User: The target is a MORN repeat variant from Bizionia.

Target sequence: MKNILAIVLMLTVTFAYSQEASTPPKYEKQGDFIIATYFHDNGAIAQKGQFNENNKLEGTWVSYDKTGNKQALSQYRNGIKVGTWLFWQDNNLREVDYNNNVIENVGEWTNKTQVAISN

Starting antibody Fv, numbered sequentially along each chain: VH: QVQLQQPGSELVRPGASVKLSCKASGYTFKYEDMHWVKQRPGQGLEWIGNIFPFFGNTNYNEKFKRKATLTVDTSSNTAYMELSSLTSEDSAVYFCTVLYRQYWGQGTSVTVSS VL: DVVMTQTPLSLPVSLGDQASISCRSSQSLVNSNGNNQLHWYLQKPGQSPKLLIYKASNRASGVPDRFSGSGSGTDFTLKISRVEAEDLGVYFCSQSLQLPLTFGGGTKLEIK

The two are predicted to dock like this:
């Protein structure tokens, strides 16, 4: 319990460095995981995901803009980037496949139509 | 167009620290890994580590884990690398790079002089 | 760590010659998609590295067709069919299969 609280405080400081402070982060213990919710200055959810029992990023993390639209969907296993990541940016969808923190493939689509890429 | 702007040179004393900057433009800074690479004259290229600006999470080459600290400022689209406890072995050119975009900064030449 | 061994260290040539540079990795560079995560860079004096070939055999945009890459798994080759003055510099292979990212020791292509 003390270690989880200390890790949560450290992560809060790191995350808040890049964020305008208004609504404090929310942390909830759920079994062996800590569910974390971070907020924009207008109170809307900015990011949500979880930390595992080793206090590492785990599973799916979702990021939202200030109006509630998804901006990013990311995948972690014990702090390591894995799986398929999605980024939405003004009618552009970027799909990045990670294996053990390295990019294996990237696809990009404009208005959900794939744009040719050299990767 | 992608640009990574680095200062040309830094002259520092042994035992001091230096914080190198890499200012990015022309792409969405927070969605791309920023990598740092060291090049000593005649010794090729060494990967130092990377940082993912979105979460600030880092990966380090074990050789540099106690030497380098990677950070970002997403409000200014700038990546930083701090090198600590400088010795002559730290004299090198240091590049920042966005490898998937195939773009490299011009490098900062760090000279550690007694 | 994946060790990248590059030969030769120095390759003196005359303009118009063919040149061949070898890169060997300590383990297979084939990823789960079947791609070889091996890349070639050229670094001219005072400049940053510039990508020439990605995934063993694909030329980067703007790279002349006199450059070709081949090989798979652990053994890779960069060939230059007719060396021009702008091709002089140091060539590096690199792997992006796993962290830490690693580079070959470099091959200096220079005039005899």
């Amino acid at each position: 319990m003390k270690n989880i609280l200390a890790i949560v405080l450290m992560l809060t400081v790191t995350f808040a460095y890049s964020q305008e402070a208004s609504t404090p982060p929310k942390y909830e213990k759920q079994g062996d995981f800590i569910i974390a919710t971070y907020f924009h200055d207008n109170g809307a959810i900015a990011q949500k995901g979880q930390f595992n029992e080793n206090n590492k990023l785990e599973g799916t993390w979702v990021s939202y803009d200030k109006t509630g639209n998804k901006q990013a969907l990311s995948q972690y296993r014990n702090g390591i980037k894995v799986g398929t990541w999605l980024f939405w940016q003004d009618n552009n969808l970027r799909e990045v496949d990670y294996n053990n923190n390295v990019i294996e493939n990237v696809g990009e689509w404009t208005n959900k139509t794939q744009v040719a890429i050299s990767n | 167009q992608v640009q990574l702007q680095q200062p040309g040179s830094e002259l520092v004393r042994p035992g001091a620290s230096v914080k190198l900057s890499c200012k990015a433009s022309g792409y969405t800074f927070k969605y791309e890994d920023m990598h740092w690479v060291k090049q000593r004259p005649g010794q090729g290229l060494e990967w130092i580590g990377n940082i993912f600006p979105f979460f600030g999470n880092t990966n380090y080459n074990e050789k540099f884990k106690r030497k380098a600290t990677l950070t970002v400022d997403t409000s200014s689209n700038t990546a930083y690398m701090e090198l600590s406890s400088l010795t002559s072995e730290d004299s090198a050119v240091y590049f920042c790079t966005v490898l998937y975009r195939q773009y490299w900064g011009q490098g900062t030449s760090v000279t550690v002089s007694s | 760590d994946v060790v990248m061994t590059q030969t030769p260290l120095s390759l003196p040539v005359s303009l118009g010659d063919q040149a061949s540079i070898s890169c060997r990795s300590s383990q297979s560079l084939v990823n789960s998609n079947g791609n070889n995560q091996l890349h070639w860079y050229l670094q001219k004096p005072g400049q940053s590295p510039k990508l020439l070939i990605y995934k063993a055999s694909n030329r980067a945009s703007g790279v002349p067709d006199r450059f070709s890459g081949s090989g798979s798994g652990t053994d890779f080759t960069l060939k230059i069919s007719r060396v021009e003055a702008e091709d002089l510099g140091v060539y590096f292979c690199s792997q992006s299969l796993q962290l830490p990212l690693t580079f070959g020791g470099g091959t200096k292509l220079e005039i005899k």

Reply: Structures and binding effects here are all computed, and none has been tested by experiment.

User: With H: and L: marking antibody residues and target residues unprefixed, what does R to Q at position H:101 do?

Reply: The calculation disfavors it. H:R101, in CDR-H3, lies near the like-charged R94, while glutamine makes no lasting contact. Removing a repulsion might seem helpful, so the contacts don't explain the result.

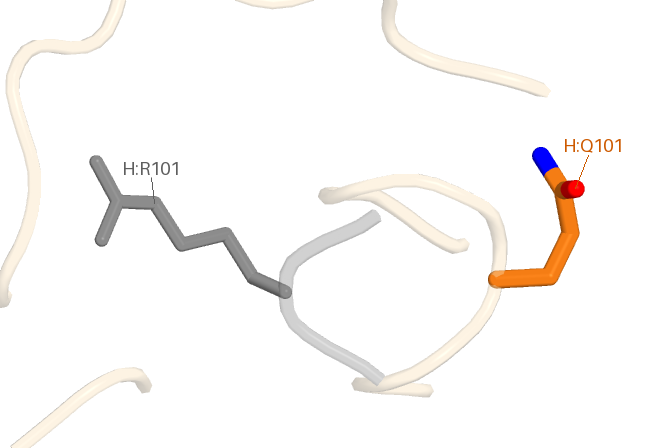
R to Q at H:101, with the old side chain (gray) overlaid on the new pose (orange) and no target residue (blue in close-ups) near enough to draw. These views use one predicted model apiece and draw its polar contacts as dashes; the text goes by what most predictions agree on, which may be fewer bonds.

User: What about N to Y at position L:33?

Reply: This candidate is expected to be a stronger binder and becomes the running best. In CDR-L1, asparagine only grazes E104 and N105. Tyrosine packs against both and against D97, with which it also hydrogen-bonds, and L:N31 gains a bond to the E104 backbone. The larger ring probably covers strand surface that asparagine leaves exposed.

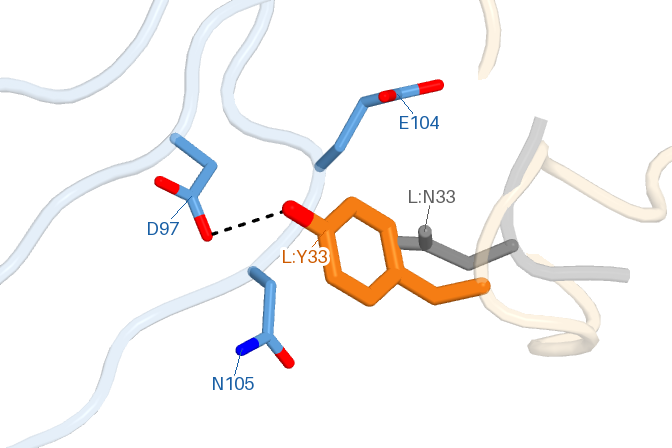
N to Y at L:33, with D97, E104 and N105.

User: And N to H at position H:59?

Reply: It scores below the running best. Both side chains hydrogen-bond to and pack against the loop residue N101, so the contacts offer no clear reason.

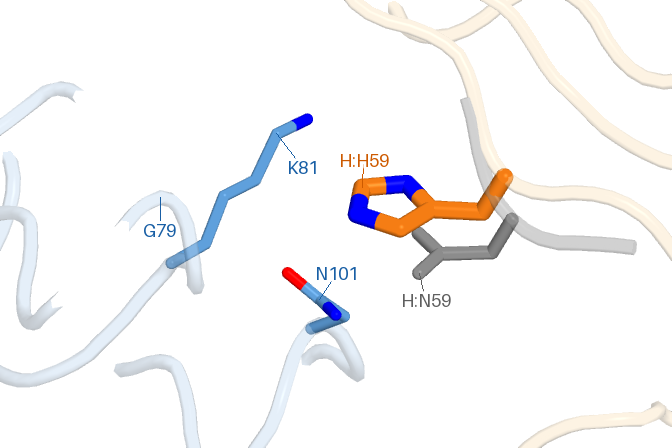
N to H at H:59, with G79, K81 and N101.

User: How about E to Q at position H:32 with Y to M at position H:100?

Reply: The pair scores about level and is not kept. Glutamine gives up the salt bridge from CDR-H1 to R94, and H:R101 loses one it makes with E108 in the running best. Methionine keeps tyrosine's contact with V106 but trades I103 for R94 and N119. That packing may offset the losses, though the effects can't be separated.

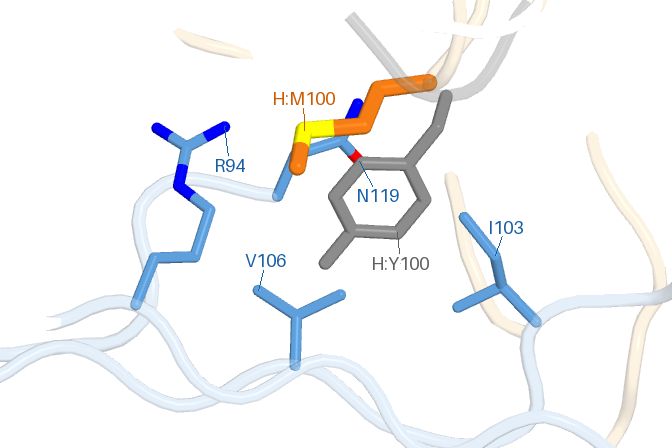
Y to M at H:100, with R94, I103, V106 and N119.

User: What happens with F to P at position H:52 and S to W at position L:96?

Reply: A weaker binder is expected. H:F52, in CDR-H2, rests against K81 and W85, whereas proline hardly reaches K81. Tryptophan in CDR-L3 only brushes V102, adding nothing over serine. The H:D33 hydrogen bond to Y98 and the H:Y100 contact with V106 also disappear. Either edit could be responsible.

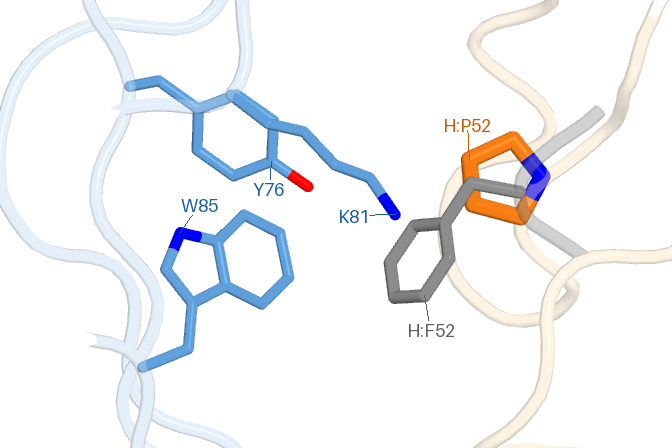
F to P at H:52, with Y76, K81 and W85.

User: And R to K at position H:101 with Y to F at position L:33?

Reply: The calculation favors this candidate, and both edits join the running best. Lysine stays near R94 but loses arginine's packing there and its salt bridge to E108. Phenylalanine still covers D97, E104 and N105 without the hydrogen bond, suggesting that the ring matters more than the hydroxyl. Elsewhere, L:Q37 gains a bond to the I103 backbone and H:F54 leaves S63. Neither edit can be credited alone.

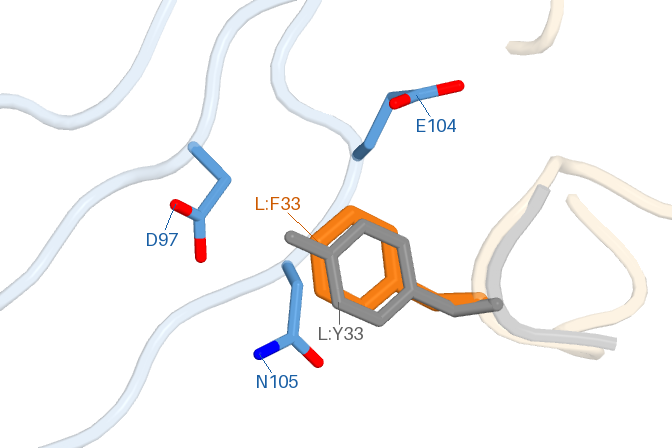
Y to F at L:33, with D97, E104 and N105.

User: What does F to L at position H:54 do?

Reply: It scores far above the running best and takes its place. Both residues pack against Q47, and the one new contact is a hydrogen bond from L:N35 to N105, on the other chain. A smaller side chain in CDR-H2 may let the antibody settle better, but the contacts don't account for so large a gain.

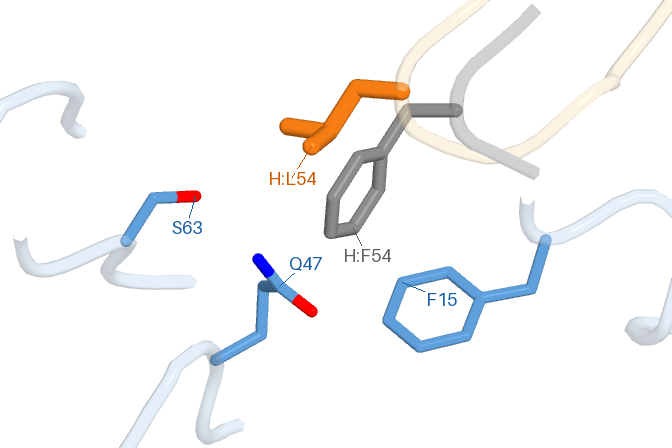
F to L at H:54, with F15, Q47 and S63.

User: What about Y to G at position H:31 and F to A at position H:55?

Reply: Together they are disfavored. H:Y31 hydrogen-bonds to Q71 and packs against Q71, A72 and F87, while glycine offers only a backbone bond to R94. H:F55 lies against L57, W61 and Y76, a patch alanine scarcely reaches. New contacts from H:F52 and H:L54 apparently cannot make up for losing both rings.

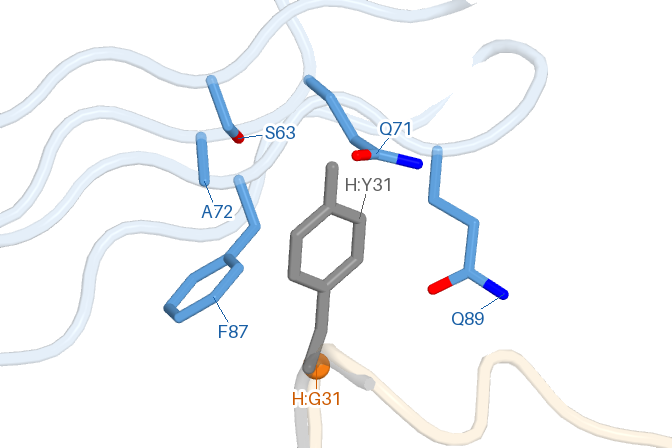
Y to G at H:31, with S63, Q71, A72, F87 and Q89.

User: And L to Y at position H:54 with N to G at position H:57?

Reply: This candidate is expected to bind more weakly. Tyrosine keeps the packing on Q47, adds a hydrogen bond to it and reaches S63. Glycine loses asparagine's faint contacts with L57, Y76 and K81, and H:Y31 stops packing against Q71. A poor fit for rings at H:54 would agree with the phenylalanine result, but the glycine may contribute too.

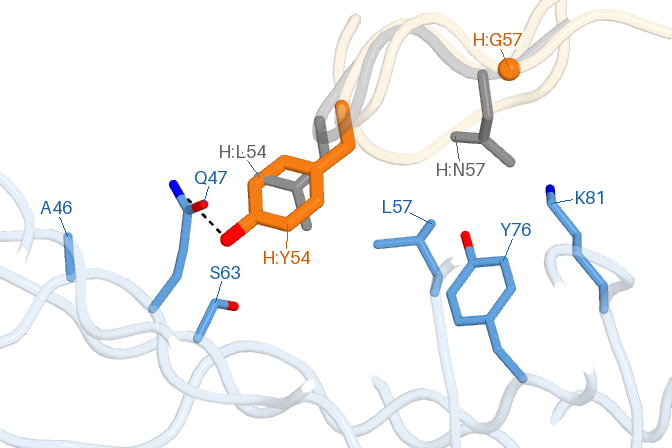
L to Y at H:54 and N to G at H:57, with Q47, L57, S63, Y76 and K81.

User: How does E to Q at position H:32 fare with F to R at position H:55?

Reply: It scores far below the running best, with no reliable placement on the target. The edits remove the salt bridge to R94 and put a charge where phenylalanine meets the largely hydrophobic L57, W61 and Y76. Since H:Q32 is tolerated in an earlier pairing, arginine is the likelier cause, though it is not tried alone.

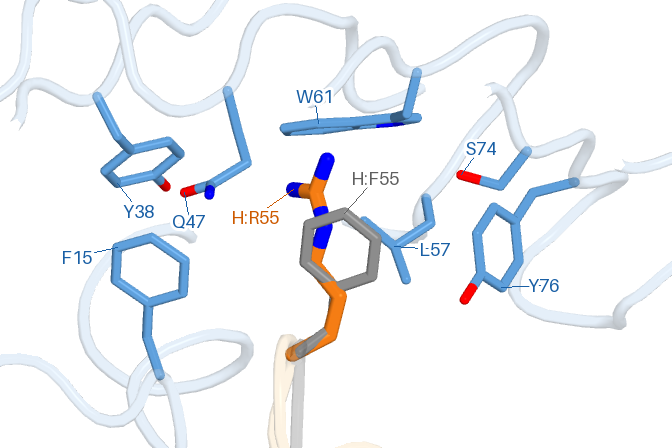
F to R at H:55, overlaid on the earlier design's pose, with nearby residues including L57, W61 and Y76.

User: What about D to P at position H:33?

Reply: The calculation strongly disfavors it, and the binding pose becomes uncertain. H:D33 forms a salt bridge with K81 and a hydrogen bond with Y98. Proline's side chain can make neither and may also distort CDR-H1.

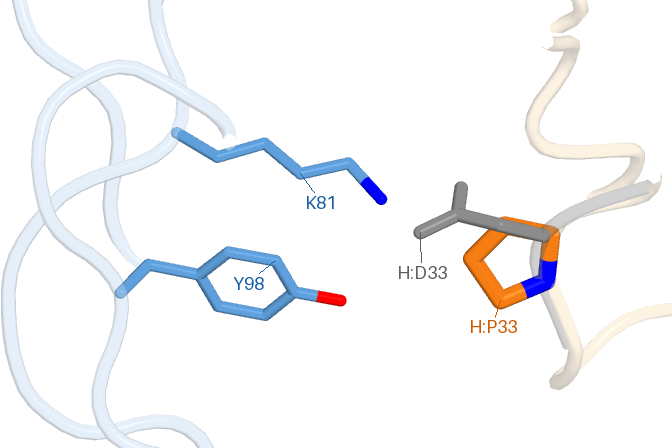
D to P at H:33, overlaid on the earlier design's pose, with K81 and Y98.

User: And L to V at position H:54 with F to I at position H:55?

Reply: Little change is expected, so the running best stays. Valine still packs against Q47, and isoleucine retains L57 and W61 but not Y76. H:N57 gains packing on L57, while the hydrogen bonds from H:Y31 to Q71 and L:N35 to N105 are lost. Branched hydrophobic side chains seem adequate here as a pair.

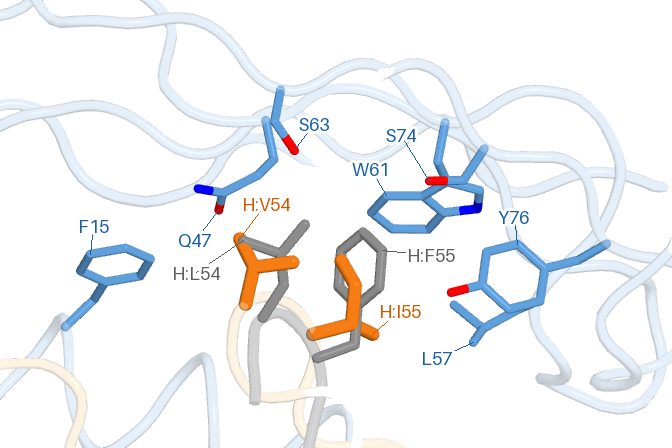
L to V at H:54 and F to I at H:55, with nearby residues including Q47, L57, W61 and Y76.

User: What does F to Q at position H:52 do?

Reply: The calculation rates it about the same, and it is not adopted. Glutamine keeps the packing on K81 and hydrogen-bonds to Y76, perhaps compensating for the lost W85 contact and the lost bond between H:D33 and Y98.

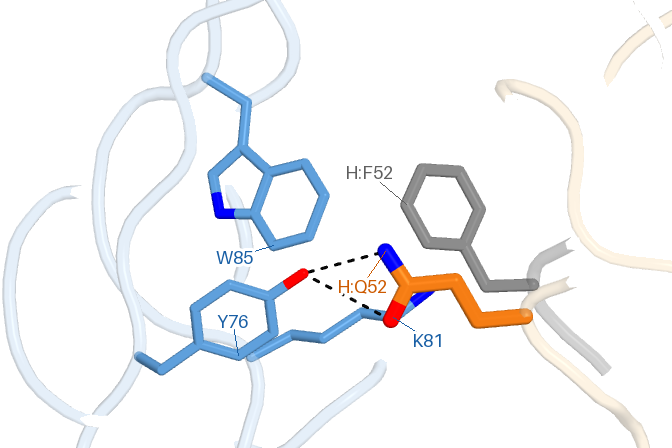
F to Q at H:52, with Y76, K81 and W85.

User: How about Y to I at position H:100?

Reply: It scores roughly level, leaving the running best unchanged. Isoleucine packs against I103 and V106, as tyrosine does, and adds V96. This hydrophobic strand surface apparently has no need of an aromatic partner.

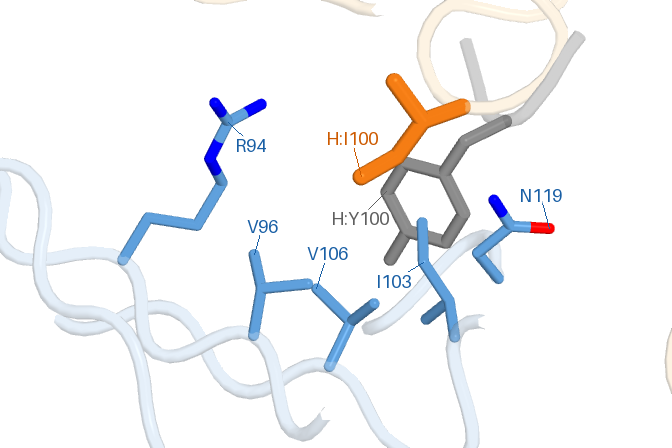
Y to I at H:100, with R94, V96, I103, V106 and N119.

User: And T to Y at position H:28?

Reply: Predicted binding is about unchanged, and the edit is not carried forward. Threonine, in CDR-H1, hydrogen-bonds to Q89. Tyrosine packs against Q89 and D90 and bonds to D90 instead, seemingly an even exchange.

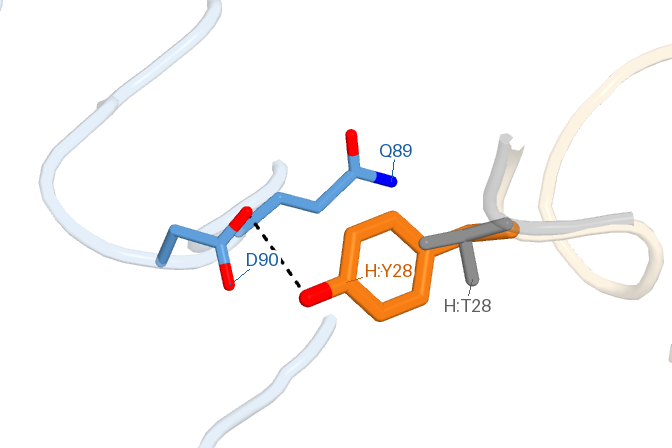
T to Y at H:28, with Q89 and D90.

User: Which design comes out best overall?

Reply: The one with F to L at position H:54, R to K at position H:101 and N to F, by way of Y, at position L:33. It scores far above the start, and its interface is predicted with confidence.

Final sequence: VH: QVQLQQPGSELVRPGASVKLSCKASGYTFKYEDMHWVKQRPGQGLEWIGNIFPLFGNTNYNEKFKRKATLTVDTSSNTAYMELSSLTSEDSAVYFCTVLYKQYWGQGTSVTVSS VL: DVVMTQTPLSLPVSLGDQASISCRSSQSLVNSFGNNQLHWYLQKPGQSPKLLIYKASNRASGVPDRFSGSGSGTDFTLKISRVEAEDLGVYFCSQSLQLPLTFGGGTKLEIK

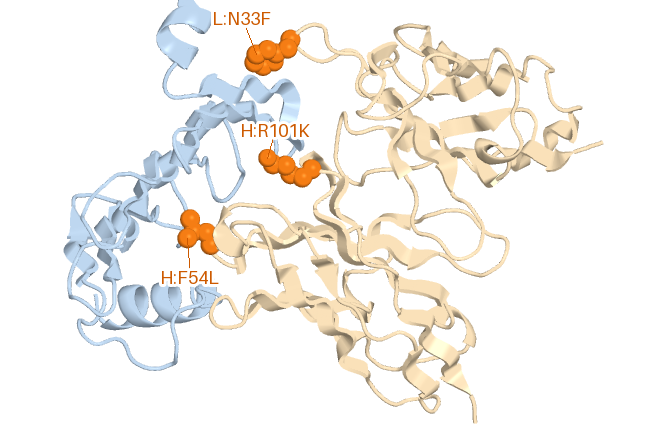
The whole final complex, with the target pale blue, the binder pale orange and side chains that differ from the start as orange spheres.

User: What does this target want from a binder?

Reply: The predictions favor a ring at L:33 over D97, E104 and N105, beside polar CDR-L1 residues that bond to the strand from I103 to N105. They favor a modest aliphatic side chain at H:54 against Q47, aspartate at H:33 facing K81 and Y98, and asparagine over histidine at H:59.

Paired edits suggest keeping a large hydrophobic residue at H:55 on L57 and W61, and tyrosine at H:31 on Q71, A72 and F87. H:100 accepts aromatic or aliphatic packing near V106, H:52 accepts phenylalanine or glutamine beside K81, and H:28 accepts threonine or tyrosine.

The calculation argues against proline at H:33 and glutamine at H:101, where a positive charge seems preferable despite nearby R94. Less certainly, it argues against arginine at H:55, proline at H:52, a ring at H:54, and stripping the rings from H:31 and H:55 together.